Biochemist: The target is a YcfA family protein from Dyadobacter, possibly just one domain of it: MTQIKKLLAWFHSKPKDLVWRELILILKFYGYEELPPGKTGGSRIKFADHEKRIISLHKPHPTPIVKSYVIDQIITTLKENGKIKND

The starting design is a 90-residue minibinder: PSEDEEMEEFIMDMVKDLAEEGYKEDLKKMAREVLAVGGSEEKVAVLEKYKEENAESSEFAQLTNMMMGVAMNRPELARRIMKRVLKELQ

Predicted starting complex, target first:
């Protein structure tokens, strides 16, 4: 199993210790690229796929750990955007 | 801060950005309609209506998807957030 496939399997298990850097690799695998900071200078980071569909996130602090509700949100969006299969 | 408080602040940040992008009146209407119905499934139906009416915005869809989960699993948090939307978007 490749490193990215192991990371994706782990992501779908909704881990409690997923970190921001790993989340970025997952989004990049699904075709999302980080957009430059917006005109507002706000803390949210936006990612866009080829079809200009946006995922908006806060970078976690003080630890890099991504909360489970964020993982749930991303899985829902990936399903809606046809990146992963609906259950 | 609790996970509920962190989620509420994230949702409110999205609400403010969407309001600045021209969705302020729809956000206010949605909040009033969600508060006007008592049951979680009815709140989800309102959220689905506004999601479809604003289908061109993927960020609006992200917001409404999150709120559907909140309405089903944390109904008092859903009420608190919708009241806050009306207060902050006057």
């Amino acid at each position: 199993m490749t490193q990215i496939k192991k990371l994706l399997a782990w992501f779908h298990s909704k881990p409690k210790d997923l970190v921001w850097r790993e989340l970025i690799l997952i989004l990049k695998f699904y075709g999302y690229e980080e957009l430059p900071p917006g005109k507002t200078g706000g803390s949210r980071i936006k990612f866009a796929d080829h079809e200009k569909r946006i995922i908006s996130l806060h970078k976690p602090h003080p630890t890099p750990i991504v909360k489970s509700y964020v993982i749930d949100q991303i899985i829902t969006t990936l399903k809606e955007n046809g990146k992963i299969k609906n259950d | 801060p609790s996970e509920d408080e962190e989620m509420e602040e994230f949702i409110m940040d999205m609400v403010k950005d969407l309001a600045e992008e021209g969705y302020k009146e729809d956000l206010k209407k949605m909040a009033r309609e969600v508060l006007a119905v008592g049951g979680s499934e009815e709140k989800v139906a309102v959220l689905e209506k506004y999601k479809e009416e604003n289908a061109e915005s993927s960020e609006f869809a992200q917001l409404t998807n999150m709120m559907m989960g909140v309405a089903m699993n944390r109904p008092e948090l859903a009420r608190r957030i919708m009241k806050r939307v009306l207060k902050e978007l006057q």

Structural biologist: All the structures and outcomes here are computed predictions, and none has been tested by experiment.

Biochemist: Should the binder mutation E6M be avoided?

Structural biologist: Yes, predicted binding drops sharply. E6, in helix 1, forms a salt bridge with K67 in a target loop. With methionine, the binder has no reliable placement on the target. Methionine has a similar reach but no charge, so the likely cost is the lost attraction to that lysine.

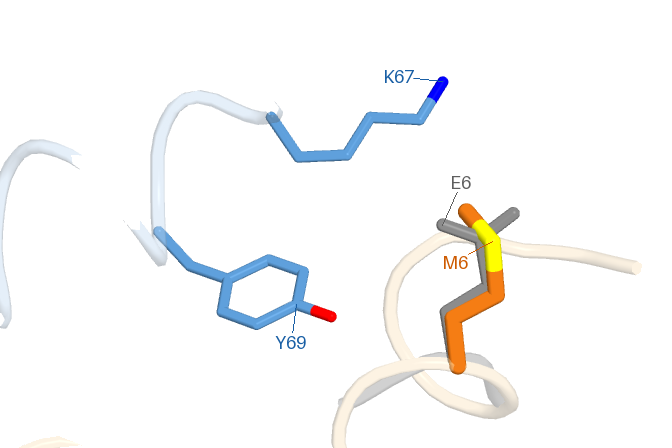
Close-up of E6M with target K67 and Y69, showing the old side chain in gray, the new one in orange and target residues in blue. These views use one predicted model apiece and draw its polar contacts as dashes; only those that persist from model to model count as bonds in the text.

Biochemist: Does Q62F bring about stronger binding than the starting design?

Structural biologist: No, modelled binding is far weaker. Q62, in helix 4, hydrogen bonds to the backbone of the target's strand residue S56 and lies against both S56 and Q73. The variant's position is uncertain. A phenyl ring cannot make that hydrogen bond, and may also be too bulky here.

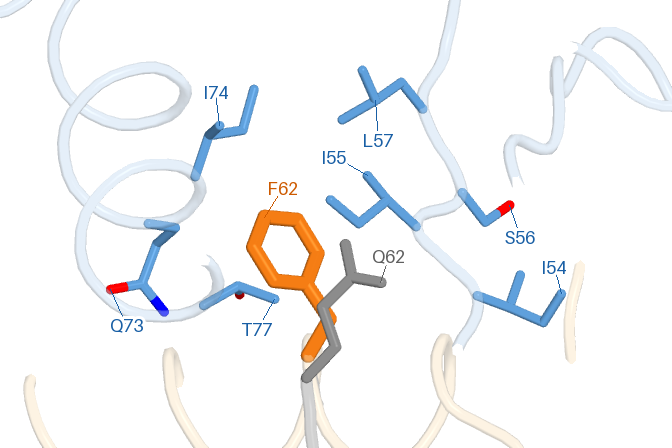
Close-up of Q62F with target residues including I54, S56 and Q73.

Biochemist: What happens to predicted affinity with D13W and N65H together?

Structural biologist: It falls steeply. D13 in helix 1 hydrogen bonds to target H58, while N65 in helix 4 rests on target T76 and hydrogen bonds to E80. With both replaced, no dependable complex emerges. Larger rings could disrupt either polar contact, so I cannot single out one mutation.

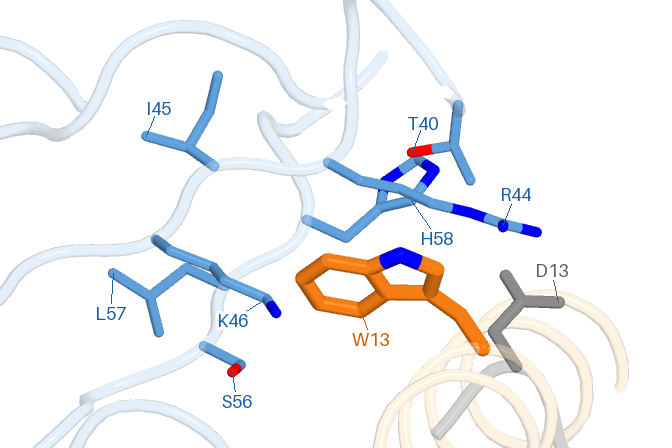
Close-up of D13W with target residues including R44, S56 and H58.

Biochemist: What would you predict for target engagement with E3Q?

Structural biologist: Probably no real change. E3, near the start of helix 1, leans on target Y69, and glutamine does the same. Elsewhere, binder E59 gains a close contact with target K46. The charge at position 3 appears dispensable, and we keep the starting design.

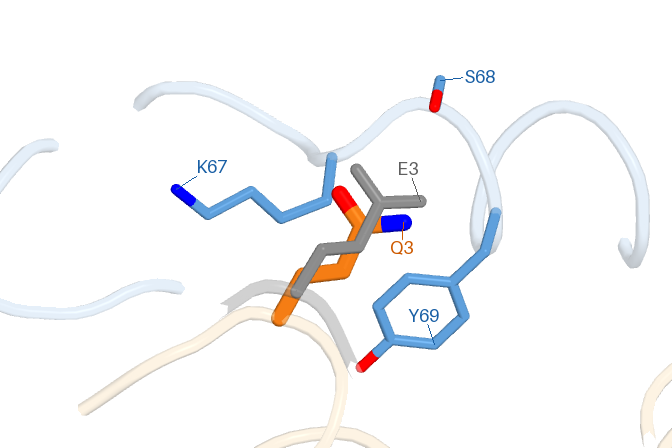
Close-up of E3Q with target K67, S68 and Y69.

Biochemist: Is E59K one to avoid?

Structural biologist: Yes, computed binding is much worse. E59 in helix 4 forms salt bridges with target R44 and K46 and touches I54. The lysine variant cannot be placed with confidence. Putting a positive charge beside those basic residues presumably turns attraction into repulsion.

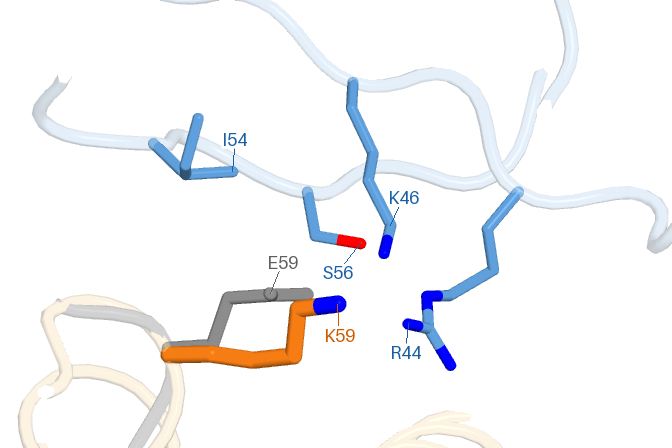
Close-up of E59K, laid onto the earlier design's pose, with target R44, K46, I54 and S56.

Biochemist: Does D17L give stronger binding than the best design so far?

Structural biologist: No, predicted binding weakens greatly. D17 in helix 1 sits against target R44 and forms a salt bridge with it. Leucine leaves the binding arrangement unresolved. It is roughly the same size but cannot pair with arginine's charge, which suggests the carboxylate is what matters.

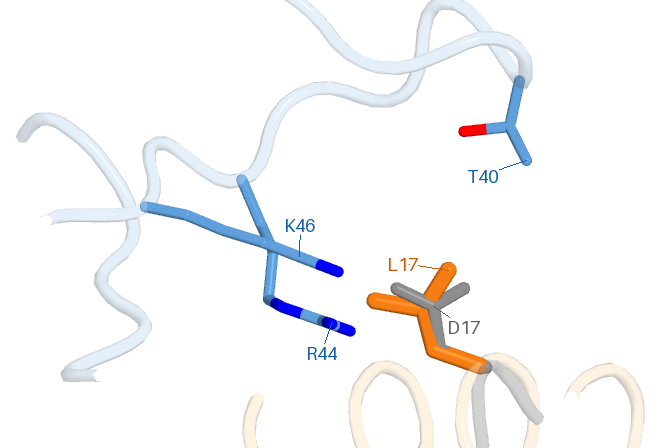
Close-up of D17L, laid onto the earlier design's pose, with target T40, R44 and K46.

Biochemist: Describe the change in predicted affinity from V46I with E53Q.

Structural biologist: Predicted affinity rises. Both positions are in the binder's helix 3, and neither touches the target consistently before or after, so the contacts don't explain the gain. Isoleucine adds a little bulk and glutamine removes a negative charge, but their effects cannot be separated. Both carry forward in the best design so far.

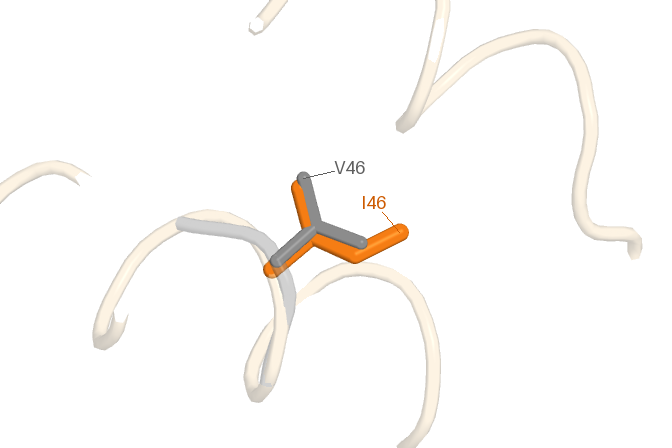
Close-up of V46I, with no target residue near enough to draw.

Biochemist: On that new background, what do you expect Q62D to do to engagement?

Structural biologist: Probably much weaker engagement. Q62 still lies against target S56 and hydrogen bonds to its backbone, whereas aspartate gives no trustworthy binding geometry. It is shorter, charged and unable to donate a hydrogen bond. Taken with phenylalanine, this suggests that polarity alone is insufficient and that glutamine's reach and amide both count.

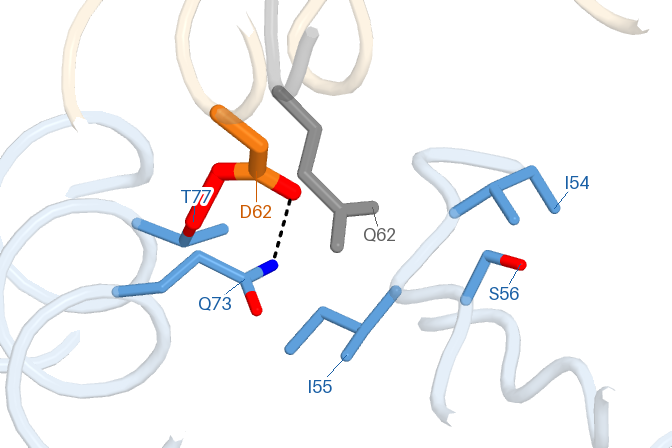
Close-up of Q62D with target residues including I54, S56 and Q73.

Biochemist: Should S57N be avoided?

Structural biologist: No, it boosts predicted binding. Binder position 57 is in the loop just before helix 4, and neither serine nor asparagine keeps a contact with the target. An effect on the loop's shape is conceivable, but the contacts offer no explanation. S57N joins the best design so far.

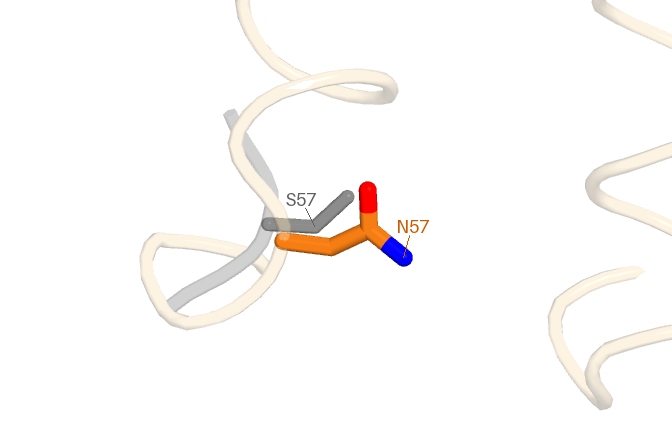
Close-up of S57N, with no target residue near enough to draw.

Biochemist: Does K51L improve on that design?

Structural biologist: No, binding is predicted to be far weaker. K51 in helix 3 forms a salt bridge with E80 on a target helix, and leucine makes no lasting target contact. Binder D13 gains a salt bridge with target R44, and binder S58 comes against target I54, but these apparently cannot make up for the lost charge pair.

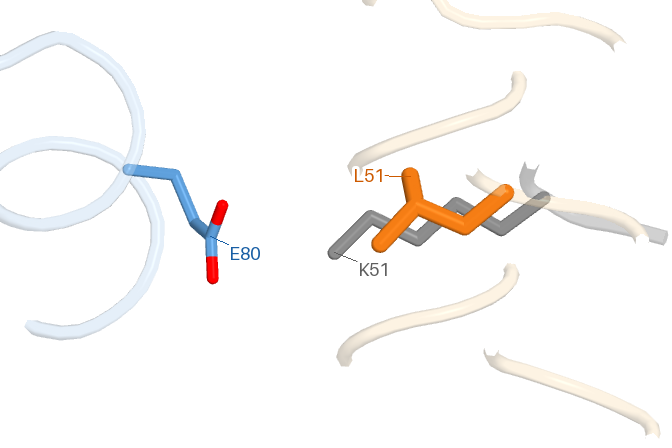
Close-up of K51L with target E80.

Biochemist: How does predicted affinity change with K51S?

Structural biologist: It falls a long way. In place of a design with K51 paired to target E80, we get one whose docking is uncertain. Since a small polar residue and a hydrophobic one both fare badly, the lysine's long, positively charged side chain is probably what this position needs.

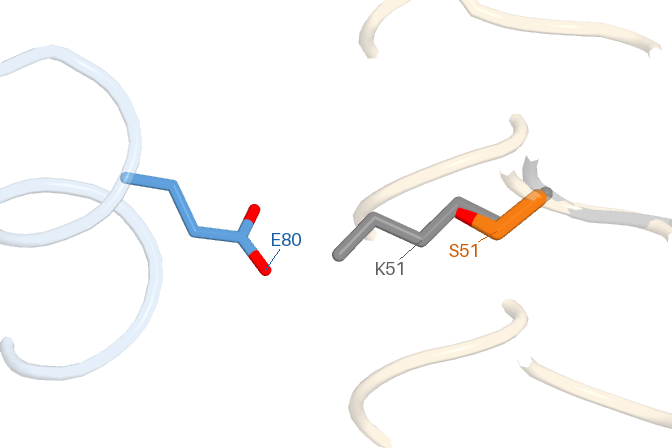
Close-up of K51S with target E80.

Biochemist: Predict the consequence of E59N with N65A for target engagement.

Structural biologist: Probably far weaker engagement, and no credible bound arrangement. Both are in helix 4. Asparagine lacks the charge E59 uses to pair with target R44 and K46, and is shorter for reaching I54. Alanine cannot make N65's hydrogen bond to target E80 and offers less surface to T76. Either loss could be responsible, though the first fits the result for E59K.

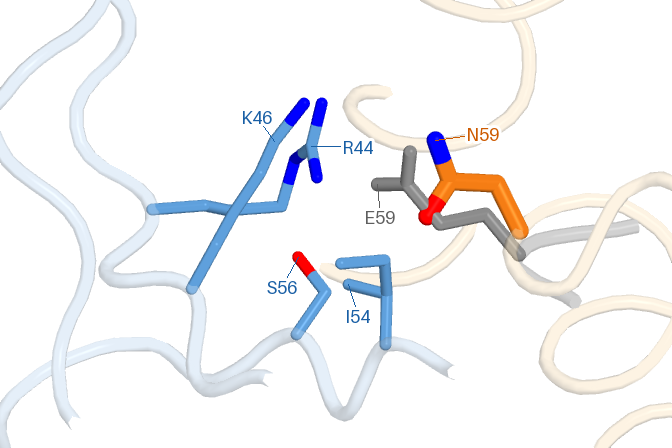
Close-up of E59N, laid onto the earlier design's pose, with target R44, K46, I54 and S56.

Biochemist: Should we steer clear of M12L?

Structural biologist: No, modelled binding improves. Position 12 in helix 1 has no persistent target contact with either side chain, but other residues in that helix gain some. E3 now touches target K67 and hydrogen bonds to the backbone of Y69, and D13 forms a salt bridge with target R44. Leucine may seat the helix a little differently. M12L goes into the best design so far.

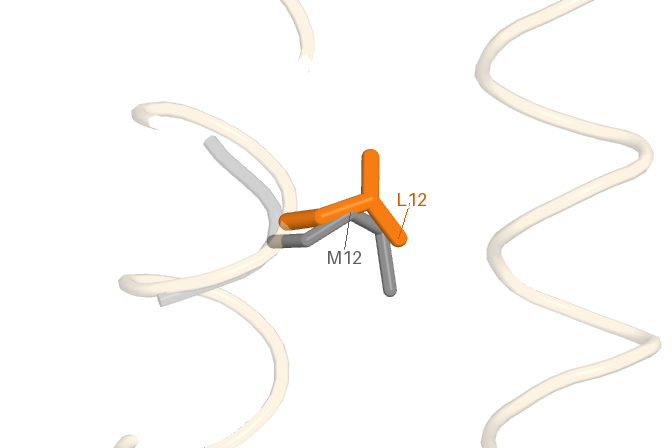
Close-up of M12L, with no target residue near enough to draw.

Biochemist: Do E3N and V70S together bring about stronger binding than that?

Structural biologist: Yes, stronger binding is predicted. N3 keeps E3's contacts with target K67 and Y69, including the backbone hydrogen bond, and adds hydrogen bonds to the side chain and backbone of S68. Binder E6 also settles against K67 and Y69 and hydrogen bonds to the tyrosine. Position 70, in helix 4, has no regular target contact either way.

A short amide that both donates and accepts hydrogen bonds plausibly suits the start of this target helix, but no variant separates the two mutations. Both are kept in the best design so far.

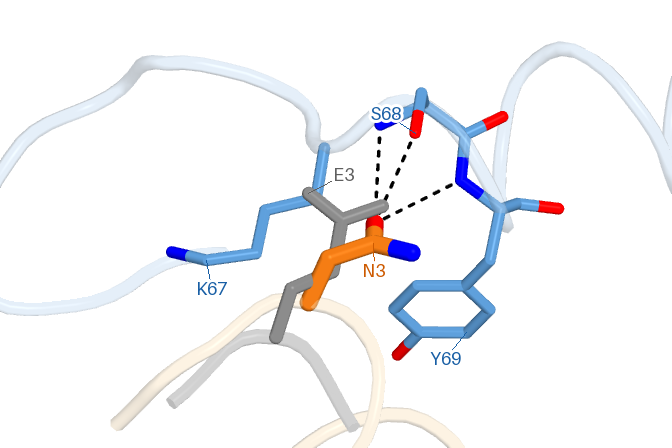
Close-up of E3N with target K67, S68 and Y69.

Biochemist: What change in predicted affinity follows from A61K with Q62H?

Structural biologist: A large fall. In helix 4, A61 only grazes target E80, while Q62 hydrogen bonds to the S56 backbone and to Q73. The variant has no well-defined place on the target, so there is no evidence that the new lysine pairs with E80. Histidine may not reproduce glutamine's geometry, in line with the other replacements there, but A61K could also contribute.

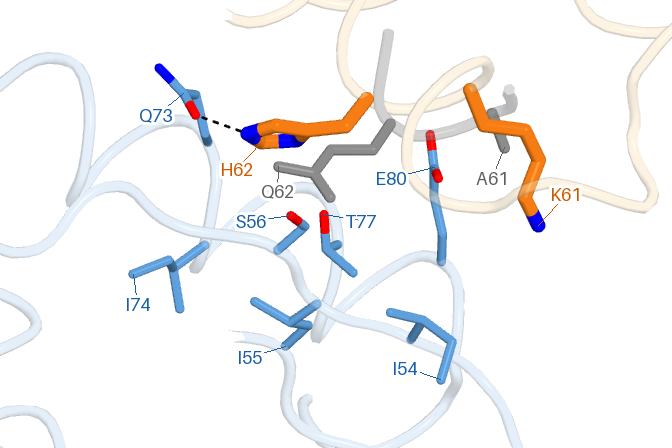
Close-up of Q62H and A61K with target residues including S56, Q73 and E80.

Biochemist: What is the likely effect of E6Q with D13A on engagement?

Structural biologist: Probably much weaker engagement. Q6 still touches target K67, but loses E6's salt bridge to it and the contacts with Y69. D13 pairs with target R44 and hydrogen bonds to both R44 and H58, whereas alanine only brushes them. Binder N3 also loses contact with K67, and binder Q62 its hydrogen bond to Q73. Removing two acids from helix 1 plausibly loosens its hold on this basic surface, though their shares are unknown.

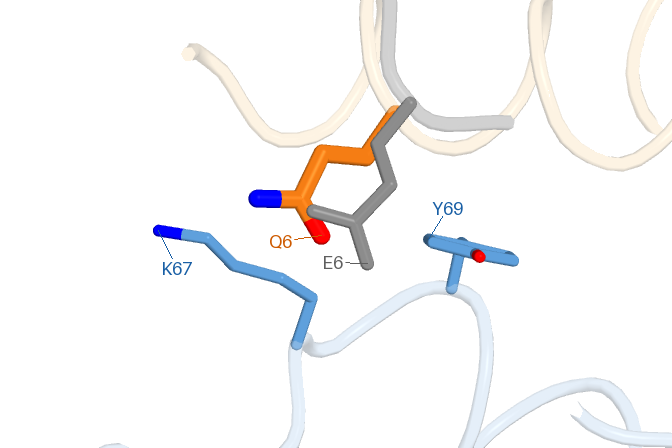
Close-up of E6Q with target K67 and Y69.

Biochemist: Should E6D be avoided?

Structural biologist: Not necessarily; it is predicted to be about neutral. Aspartate stays against target K67 and Y69 and keeps the hydrogen bond to Y69. The salt bridge goes, while the backbone of binder P1 gains a hydrogen bond to K67. So that salt bridge seems dispensable in this design, although negative charge near K67 may still matter, given the methionine and glutamine variants. E6 stays.

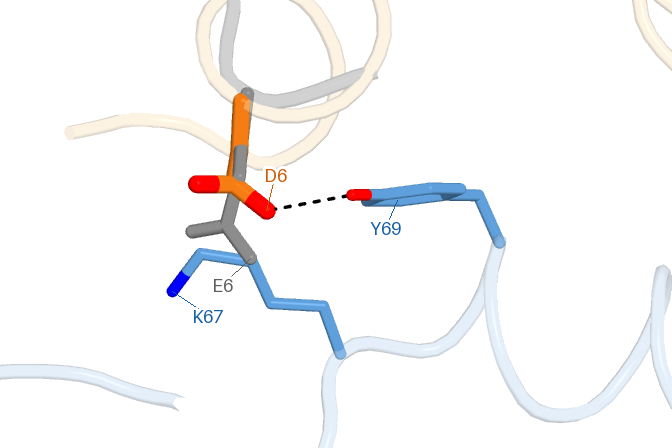
Close-up of E6D with target K67 and Y69.

Biochemist: Which design is best overall?

Structural biologist: The one combining E3N, M12L, V46I, E53Q, S57N and V70S. It is predicted to bind far better than the start, with a confidently modelled interface.

Its sequence is: PSNDEEMEEFILDMVKDLAEEGYKEDLKKMAREVLAVGGSEEKVAILEKYKEQNAENSEFAQLTNMMMGSAMNRPELARRIMKRVLKELQ

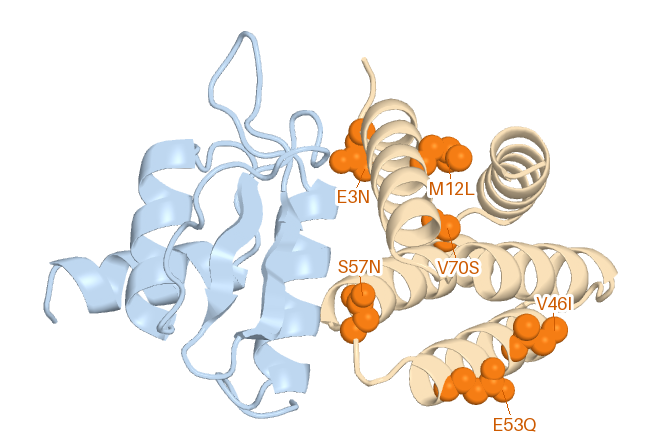
The whole final complex, with the target pale blue, the binder pale orange and side chains that differ from the start as orange spheres.

Biochemist: What does this target want from a binder?

Structural biologist: The predictions favor matched charges: acids at binder positions 17 and 59 facing target R44 and K46, glutamate or aspartate at 6 near target K67, and lysine at 51 opposite target E80. They also favor glutamine at 62, reaching the target's S56 backbone and Q73. N3, D13 and N65 supply further polar contacts, although the evidence for those particular side chains comes from paired mutations.

Between these, binder F10 lies across target R44, S56, L57, H58 and Y69, with M7 against Y69, M14 against R44, and M66 against Y69 and Q73. Binder S58 hydrogen bonds to the target's I54 backbone. None of these binder positions is varied, so their importance is inferred from structure alone.

The predictions argue against neutralizing or reversing the matched charges, or replacing Q62 with a ring or a short acid. They favor preserving that polar network and making modest changes at its edge or away from the target, where the gains here arise.